The target is a type II toxin-antitoxin system PemK/MazF family toxin from Enterococcaceae.

Target sequence: MNQNVRSNKEFSRGDIFMMNPNPTKGHEQGNYRPFIVLSEELQKFSPHMLQVAPITSQRKGYPLHVELQTLNHNVGGLVLTEHTRTIDVMAYSVSFKVIDEATTECILECKKIIDSF

Starting nanobody (VHH), numbered sequentially along the chain: QVQLVESGGGLVQAGGSLRLSCAASGRTSSINPTGWFRQAQGKEREFVATIIWSDGKTYYTNSVKGRFTISRDDATNTVYLQMNSLKPEDTAIYYCAAIEDDLEVNPLRDFAYDYWGQGTQVTVSS

Computed backbone of the complex, before any changes:
């Protein structure tokens, strides 16, 4: 079991963190937005790989969006399941920190939608 | 896309007053709320006060309630922090910060803020 990741941070399904999705254009401040970890299963192939989806306060009524529910109420909005992507957290110049955790119910709803693809 | 510039810091005697200003420029319609954080030497940055532009609600950390007042001027995109009855423990670098308007995040936490000024030193002597 390999527990030694370079960031000294292990992400779990449901963790929420802030990230700038466009780091090459975003050397300056701004454009940080919350992301939810939907799966860490890729970590068995590459220890820093996460499946994540962005969270937005912009409500558009698409059936693929899931209302976010969190344990600490630090973040609200909709999970954009159609924009789920894989990231390598070690490819970013700044470390990420967990700012909230999604409820189990919220995570399951996201996975149900993603699995139906 | 948004720039924040603080001013108004300086050296003041205990019991005195200072007024800090934070001027916002650029795409200022994209931010809400705006607030103040401070960092004393050797300490973690801490929340001081914030104001929600849309409804004018204000929030303060307990140690400054009754002494500090946050306000804004919509015409100039400027947020003020009036600091009265200053104490030596208020000595710190004070930072202005702002949140993107399209985020639903806790405005009392520094991780919610993605625009920051360079800071202005406030020194309160005994």
């Amino acid at each position: 079991m390999n527990q030694n990741v370079r960031s000294n941070k292990e992400f779990s399904r449901g963790d929420i963190f802030m990230m700038n999705p466009n780091p090459t254009k975003g050397h300056e401040q701004g454009n940080y937005r919350p992301f939810i970890v939907l799966s860490e299963e890729l970590q068995k192939f590459s220890p820093h790989m996460l499946q994540v989806a962005p969270i937005t306060s912009q409500r558009k009524g698409y059936p693929l969006h899931v209302e976010l529910q969190t344990l600490n109420h630090n973040v609200g909005g909709l999970v954009l399941t159609e924009h789920t992507r894989t990231i390598d957290v070690m490819a970013y110049s700044v470390s990420f920190k967990v700012i909230d955790e999604a409820t189990t119910e919220c995570i399951l709803e996201c996975k149900k939608i993603i699995d139906s693809f | 896309q948004v720039q924040l510039v603080e001013s108004g810091g300086g050296l003041v005697q205990a019991g005195g007053s200072l007024r800090l200003s934070c001027a916002a420029s650029g795409r200022t319609s994209s931010i809400n709320p705006t607030g103040w954080f401070r960092q004393a030497q050797g300490k973690e940055r801490e929340f001081v006060a914030t104001i929600i532009w849309s409804d004018g609600k204000t929030y303060y950390t307990n140690s400054v309630k009754g002494r500090f007042t946050i306000s804004r001027d919509d015409a100039t995109n400027t947020v003020y922090l009036q600091m009265n009855s200053l104490k030596p423990e208020d000595t710190a670098i004070y930072y202005c910060a702002a949140i993107e308007d399209d985020l639903e995040v806790n405005p009392l936490r520094d991780f919610a803020y993605d625009y920051w000024g360079q800071g202005t030193q406030v020194t309160v002597s005994s």

All structures and outcomes here are computed rather than measured, so real binding may differ.

## Step 1: E104Q

Glu104, in the binder's CDR3, forms a salt bridge with the target's Arg59 and lies against Gly76, with a hydrogen bond between their backbones. With E104Q, the binder is predicted to bind less readily than the starting design, which remains the running best.

The variant has no reliable pose to inspect. Glutamine keeps the size but drops the charge, so losing the attraction to Arg59 is a plausible cost in this starting arrangement.

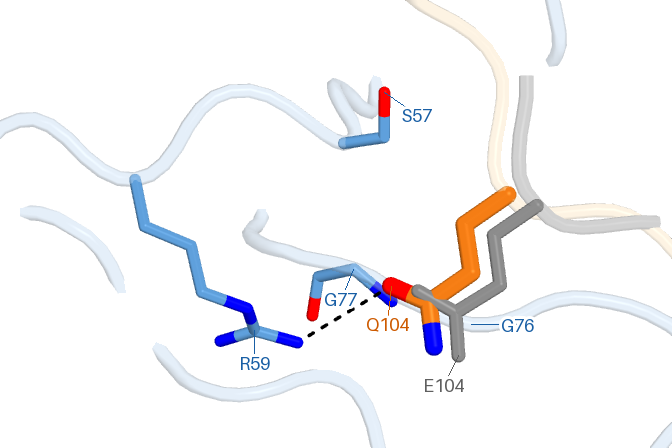
E104Q near the target's Arg59 and Gly76, with the old side chain gray, the new one orange and target residues blue. In every panel, a dashed line is a polar contact in that particular model; some don't hold up in repeat predictions, and the text doesn't count them.

## Step 2: Y115F

The binder's Tyr115, in CDR3, rests on Gln29 and Gly30 in a target loop. When Y115F is applied, predicted binding stays about the same, and the running best keeps its tyrosine.

The new ring cannot be placed with confidence. Since the substitution removes only a hydroxyl, that group probably contributes little here.

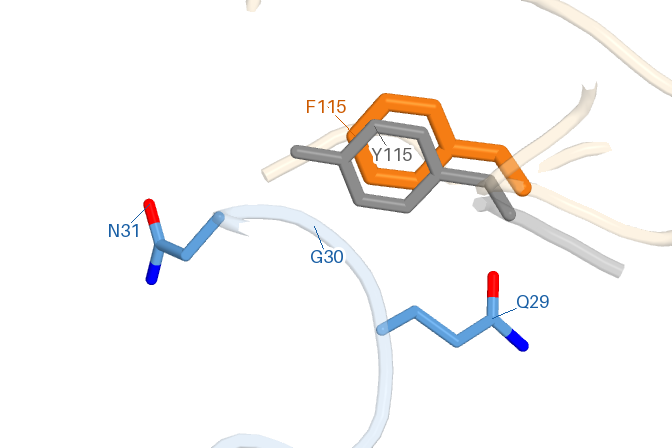
Y115F beside the target's Gln29, Gly30 and Asn31.

## Step 3: E100L and D102E

In CDR3, Glu100 grazes the target's Asn31, while Asp102 forms a salt bridge with Arg33, hydrogen bonds through its backbone to Ser57 and leans on Gln58. With E100L and D102E in place, the target is expected to be engaged about as well as by the running best. Neither is kept.

The pose is uncertain. Glutamate preserves the charge facing Arg33, which may explain the tolerance, though the two substitutions could also offset each other.

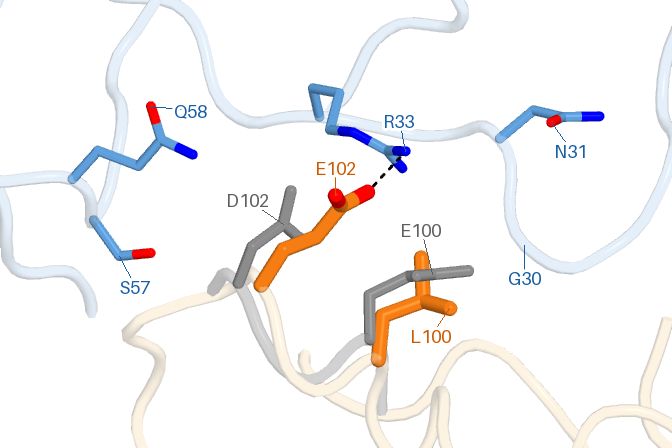
E100L and D102E with the target's Asn31, Arg33, Ser57 and Gln58.

## Step 4: D101G and F111I

Asp101 in CDR3 has no lasting contact with the target, whereas Phe111 in the same loop sits against the target's Asn74 and Ile99. The pairing of D101G with F111I is predicted to reduce affinity and is dropped.

No dependable pose emerges. Glycine might loosen CDR3, or isoleucine might fit differently from the ring, but this step cannot separate the two.

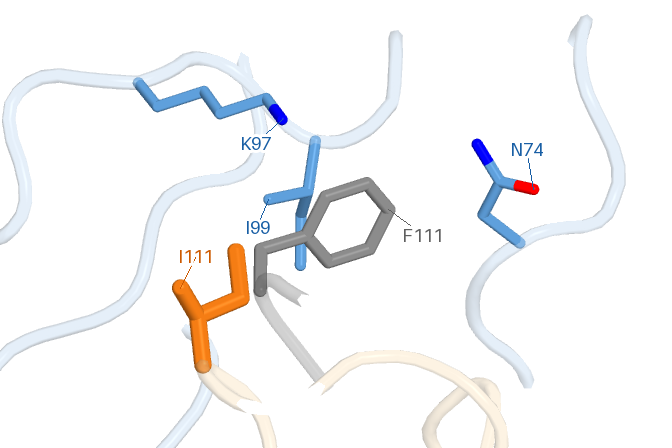
F111I near the target's Asn74, Lys97 and Ile99.

## Step 5: F111R and D114W

Phe111 again starts against the target's Asn74 and Ile99. Asp114, also in CDR3, lies on the target's Gly30, hydrogen bonded backbone to backbone. Carrying F111R and D114W, the binder is predicted to bind less readily, so the starting design stays.

The contacts are unresolved. Arginine would bring positive charge near the target's hydrophobic Ile99 and positive Lys97, and tryptophan may crowd the Gly30 loop. Either could be responsible.

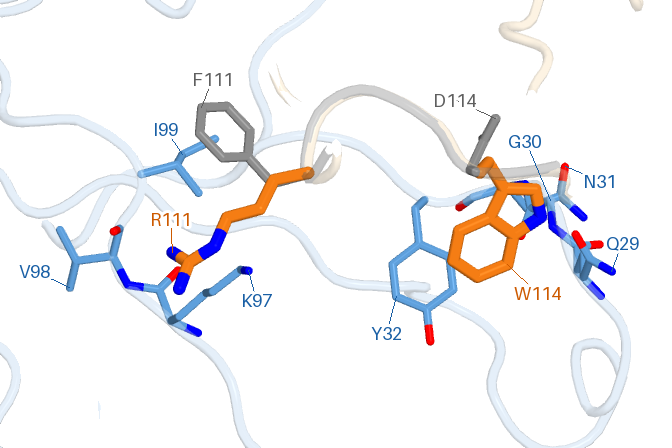
F111R and D114W laid onto the earlier design's pose, with the target's Gly30, Tyr32, Lys97 and Ile99.

## Step 6: D114A

This substitution changes only Asp114, the binder residue lying on the target's Gly30. When D114A is applied, modelled binding strengthens greatly, and this becomes the running best.

Ala114 now sits against the target's Tyr32. The binder also gains backbone hydrogen bonds from Phe111 to Tyr32 and from Asp102 to Thr56. It gives up the Glu104 salt bridge to Arg59, the Tyr115 contact with Gly30, and the backbone hydrogen bond from framework Trp116 to Gln29.

A methyl group is easier to bury against an aromatic ring than a carboxylate, which must shed water. That probably lets CDR3 settle into a fit that outweighs the lost contacts.

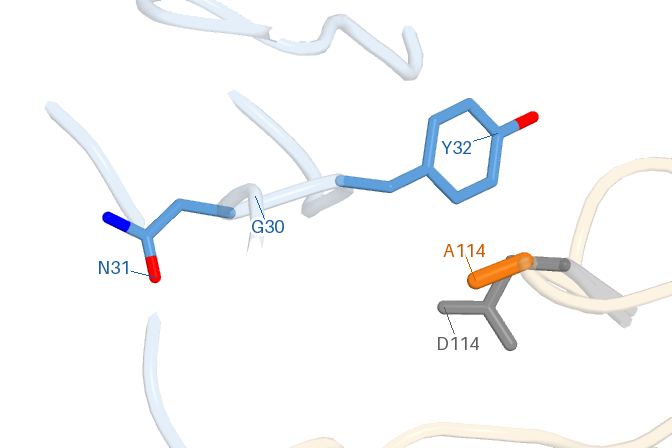
D114A beside the target's Gly30, Asn31 and Tyr32.

## Step 7: A112K

Ala112 in CDR3 only brushes the target's Met18 and Tyr32. With A112K in place, the target is predicted to be engaged far worse than by the running best, so alanine stays.

There is no trustworthy pose, and such light contacts hardly explain the loss. Perhaps CDR3 needs a small residue here to hold its shape.

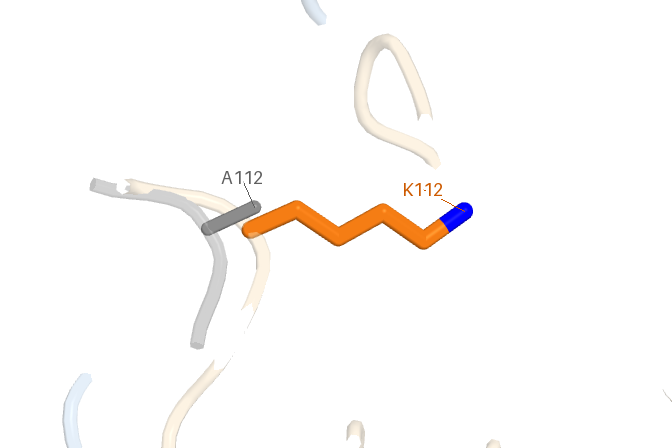
A112K, with no target residue close enough to be drawn.

## Step 8: E100L and A112P

In the running best, Glu100 skims the target's Gln29, Gly30 and Tyr32, and Ala112 lightly meets Met18 and Tyr32. Together, E100L and A112P are predicted to reduce affinity sharply and are discarded.

The binder's placement is unclear. Proline restricts the backbone right beside Phe111 and its hydrogen bond to Tyr32. It is the likelier suspect, since E100L was part of a neutral pair in step 3, but that was in a different background and neither is isolated.

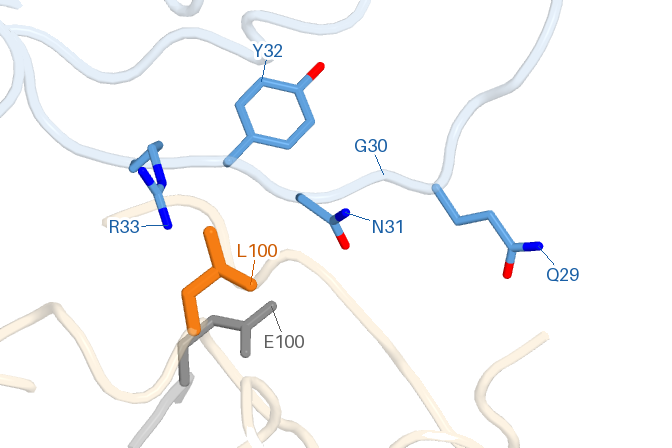
E100L alongside the target's loop from Gln29 to Tyr32, and Arg33.

## Step 9: L103W and E104G

Leu103 in CDR3 covers the target's strand residues Arg33 and Pro34, and its backbone hydrogen bonds to Ser57. Glu104 lies on Gly76, bonded backbone to backbone. With L103W and E104G, the binder is expected to bind less readily, and both are set aside.

Trp103 still covers Arg33 and Pro34 and adds a hydrogen bond to the Tyr32 backbone. Gly104 keeps its backbone bond but loses the packing. Glu100 gains contacts with Gly30 and Tyr32, yet Asp102 loses its salt bridge to Arg33 and backbone bonds to Thr56 and Ser57. The bulkier ring or the more flexible glycine may dislodge Asp102, apparently costing more than the new contacts return.

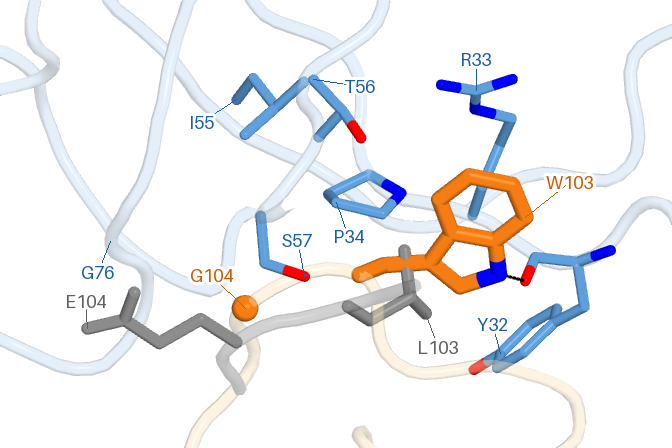
L103W and E104G among the target's Tyr32, Arg33, Pro34, Ser57 and Gly76.

## Step 10: N106G and Y113N

Asn106 in CDR3 nestles against the target's Asn74, hydrogen bonding through both backbone and side chain. Tyr113, further along the loop, has only glancing contact with Tyr32. When N106G and Y113N are applied, predicted binding weakens greatly, and neither is carried forward.

The model cannot settle on a pose. Glycine removes the side chain that holds Asn74, though losing the ring at 113 could also unsettle CDR3.

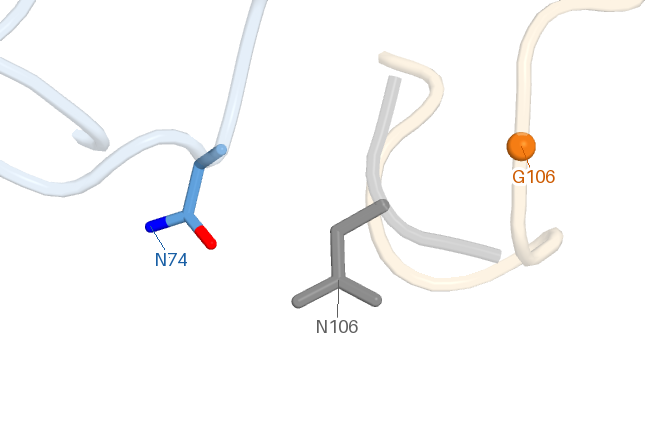
N106G laid onto the earlier design's pose, beside the target's Asn74.

## Step 11: R27Y and Y113F

Arg27 in CDR1 makes no consistent target contact, and the binder's Tyr113 just reaches the target's Tyr32. With R27Y and Y113F in place, the target should be engaged about as well as by the running best, which is unchanged.

Tyr27 likewise finds no steady partner, Phe113 brushes Tyr32 as before, and Glu100 picks up packing on Gly30. Position 27 seems peripheral, and the hydroxyl at 113 looks dispensable.

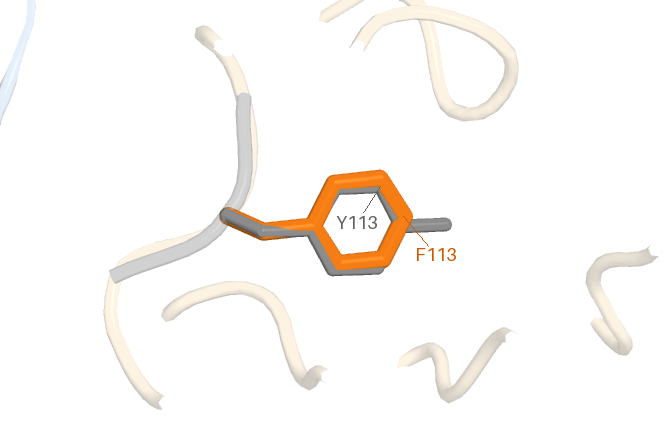
Y113F, with no target residue near enough to appear.

## Step 12: F111L

The binder's Phe111 now touches the target's Met18, Asn74 and Ile99, with its backbone bonded to Tyr32. F111L is predicted to be roughly neutral for affinity and is not adopted.

Leu111 keeps the backbone bond and the Ile99 contact, trading Met18 and Asn74 for Lys97. This patch appears to accept a hydrophobic side chain without needing an aromatic one.

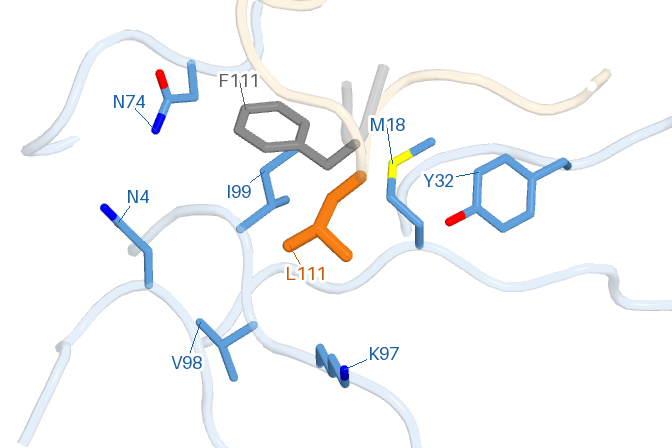
F111L among the target's Met18, Tyr32, Asn74, Lys97 and Ile99.

## Step 13: E104D and V105T

Glu104 lies along the target's Gly76, and its CDR3 neighbor Val105 fits against Pro34 and Val75. Given E104D and V105T, the binder is predicted to bind far less readily, so the running best stands.

Asp104 retains the Gly76 contacts, but Thr105 keeps only Val75. Leu103 comes off Arg33, Phe111 loses its bond to Tyr32, and Ala114 moves from Tyr32 to a backbone bond with Gly30, undoing much of step 6. A hydroxyl in a nonpolar patch is a plausible trigger, although the shorter acid may contribute.

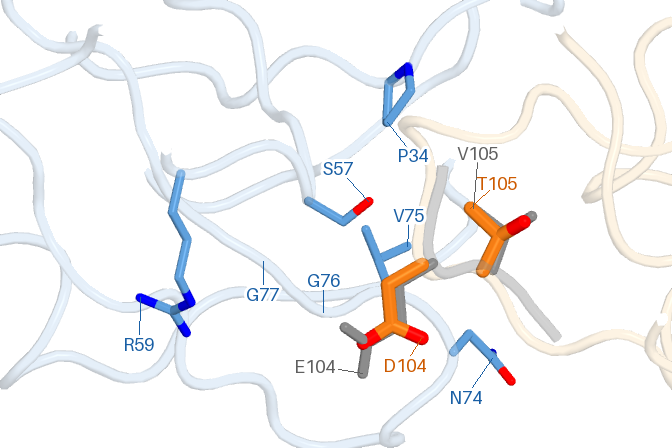
E104D and V105T near the target's Pro34, Arg59, Val75 and Gly76.

## Step 14: L103V and F111I

Leu103 sits over the target's Arg33 and Pro34 with a backbone bond to Ser57, while Phe111 meets Met18, Asn74 and Ile99 and bonds to Tyr32. When L103V and F111I are applied, binding is predicted to strengthen, making this the running best.

Val103 keeps Arg33 and Pro34 but not the Ser57 bond. Ile111 keeps the Tyr32 bond and rests on Lys97 and Ile99, and Glu100 gains packing on Gly30. These contacts resemble those of the neutral steps 11 and 12, so they do not explain the gain. Both new residues are beta-branched and might stiffen CDR3, but neither can take sole credit, and F111I fared worse alongside D101G in the starting background.

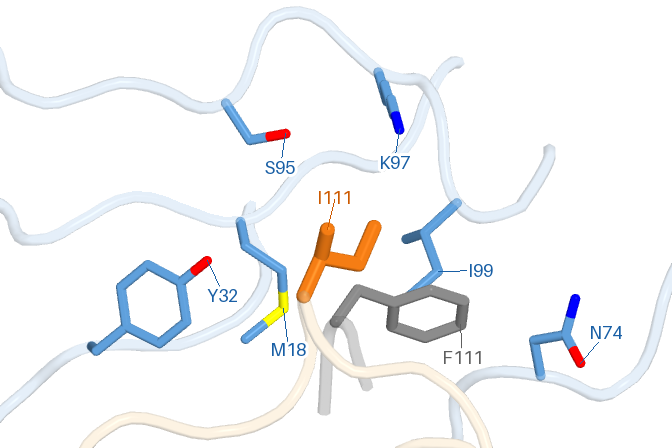
F111I with the target's Met18, Tyr32, Asn74, Lys97 and Ile99.

## Step 15: D102S and Y113K

The binder's Asp102 pairs with the target's Arg33, bonds through its backbone to Thr56 and Ser57, and leans on Gln58. Tyr113 only grazes Tyr32. With D102S and Y113K in place, the target is expected to be engaged far worse than by the running best, and both are rejected.

No firm pose is available. Serine cannot form the salt bridge, an obvious candidate for the loss. However, this step and step 10 both remove the ring at 113, so it may matter too.

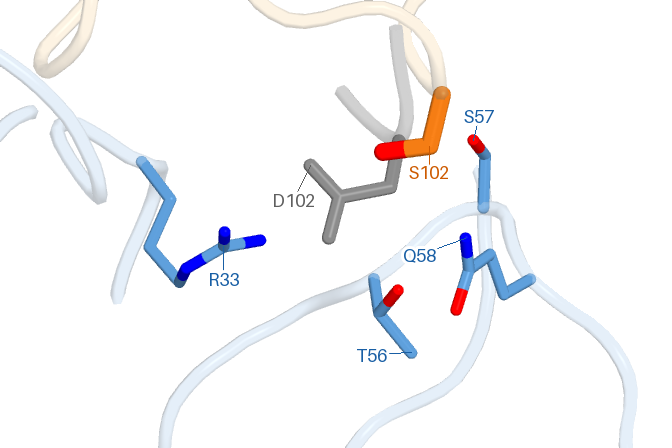
D102S laid onto the earlier design's pose, with the target's Arg33, Thr56, Ser57 and Gln58.

## What the predictions favor

The best design overall comes from step 14 and carries L103V, F111I and D114A. It is predicted to bind far better than the start, with a confidently modelled interface.

Final sequence: QVQLVESGGGLVQAGGSLRLSCAASGRTSSINPTGWFRQAQGKEREFVATIIWSDGKTYYTNSVKGRFTISRDDATNTVYLQMNSLKPEDTAIYYCAAIEDDVEVNPLRDIAYAYWGQGTQVTVSS

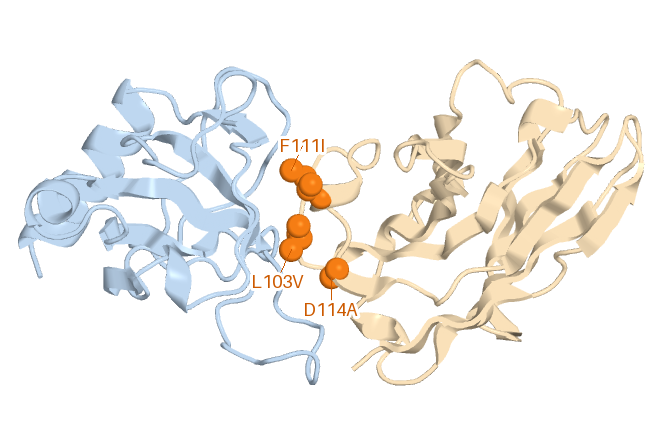
The whole final complex, with the target pale blue, the binder pale orange and side chains that differ from the start as orange spheres.

CDR3 carries nearly all of the interface. The clearest preference is for a small nonpolar residue at binder position 114, against the target's Tyr32. The predictions also favor compact hydrophobic side chains at 103 over Arg33 and Pro34, at 105 against Met18, Pro34 and Val75, and at 111 against Lys97 and Ile99.

On the polar side, they favor keeping an acid at 102 for Arg33, glutamate at 104 along Gly76, and asparagine at 106 for Asn74. The binder's Glu100, Tyr115 and framework Gln1 line the target's loop from Gln29 to Asn31.

Light contact does not make a position free to change, and the predictions favor alanine at 112 and an aromatic ring at 113. Avoid lysine at 112 and aspartate at 114. On the weaker evidence of paired substitutions, also avoid tryptophan at 103 or 114, polar or charged residues at 105 and 111, and new glycines or prolines in CDR3.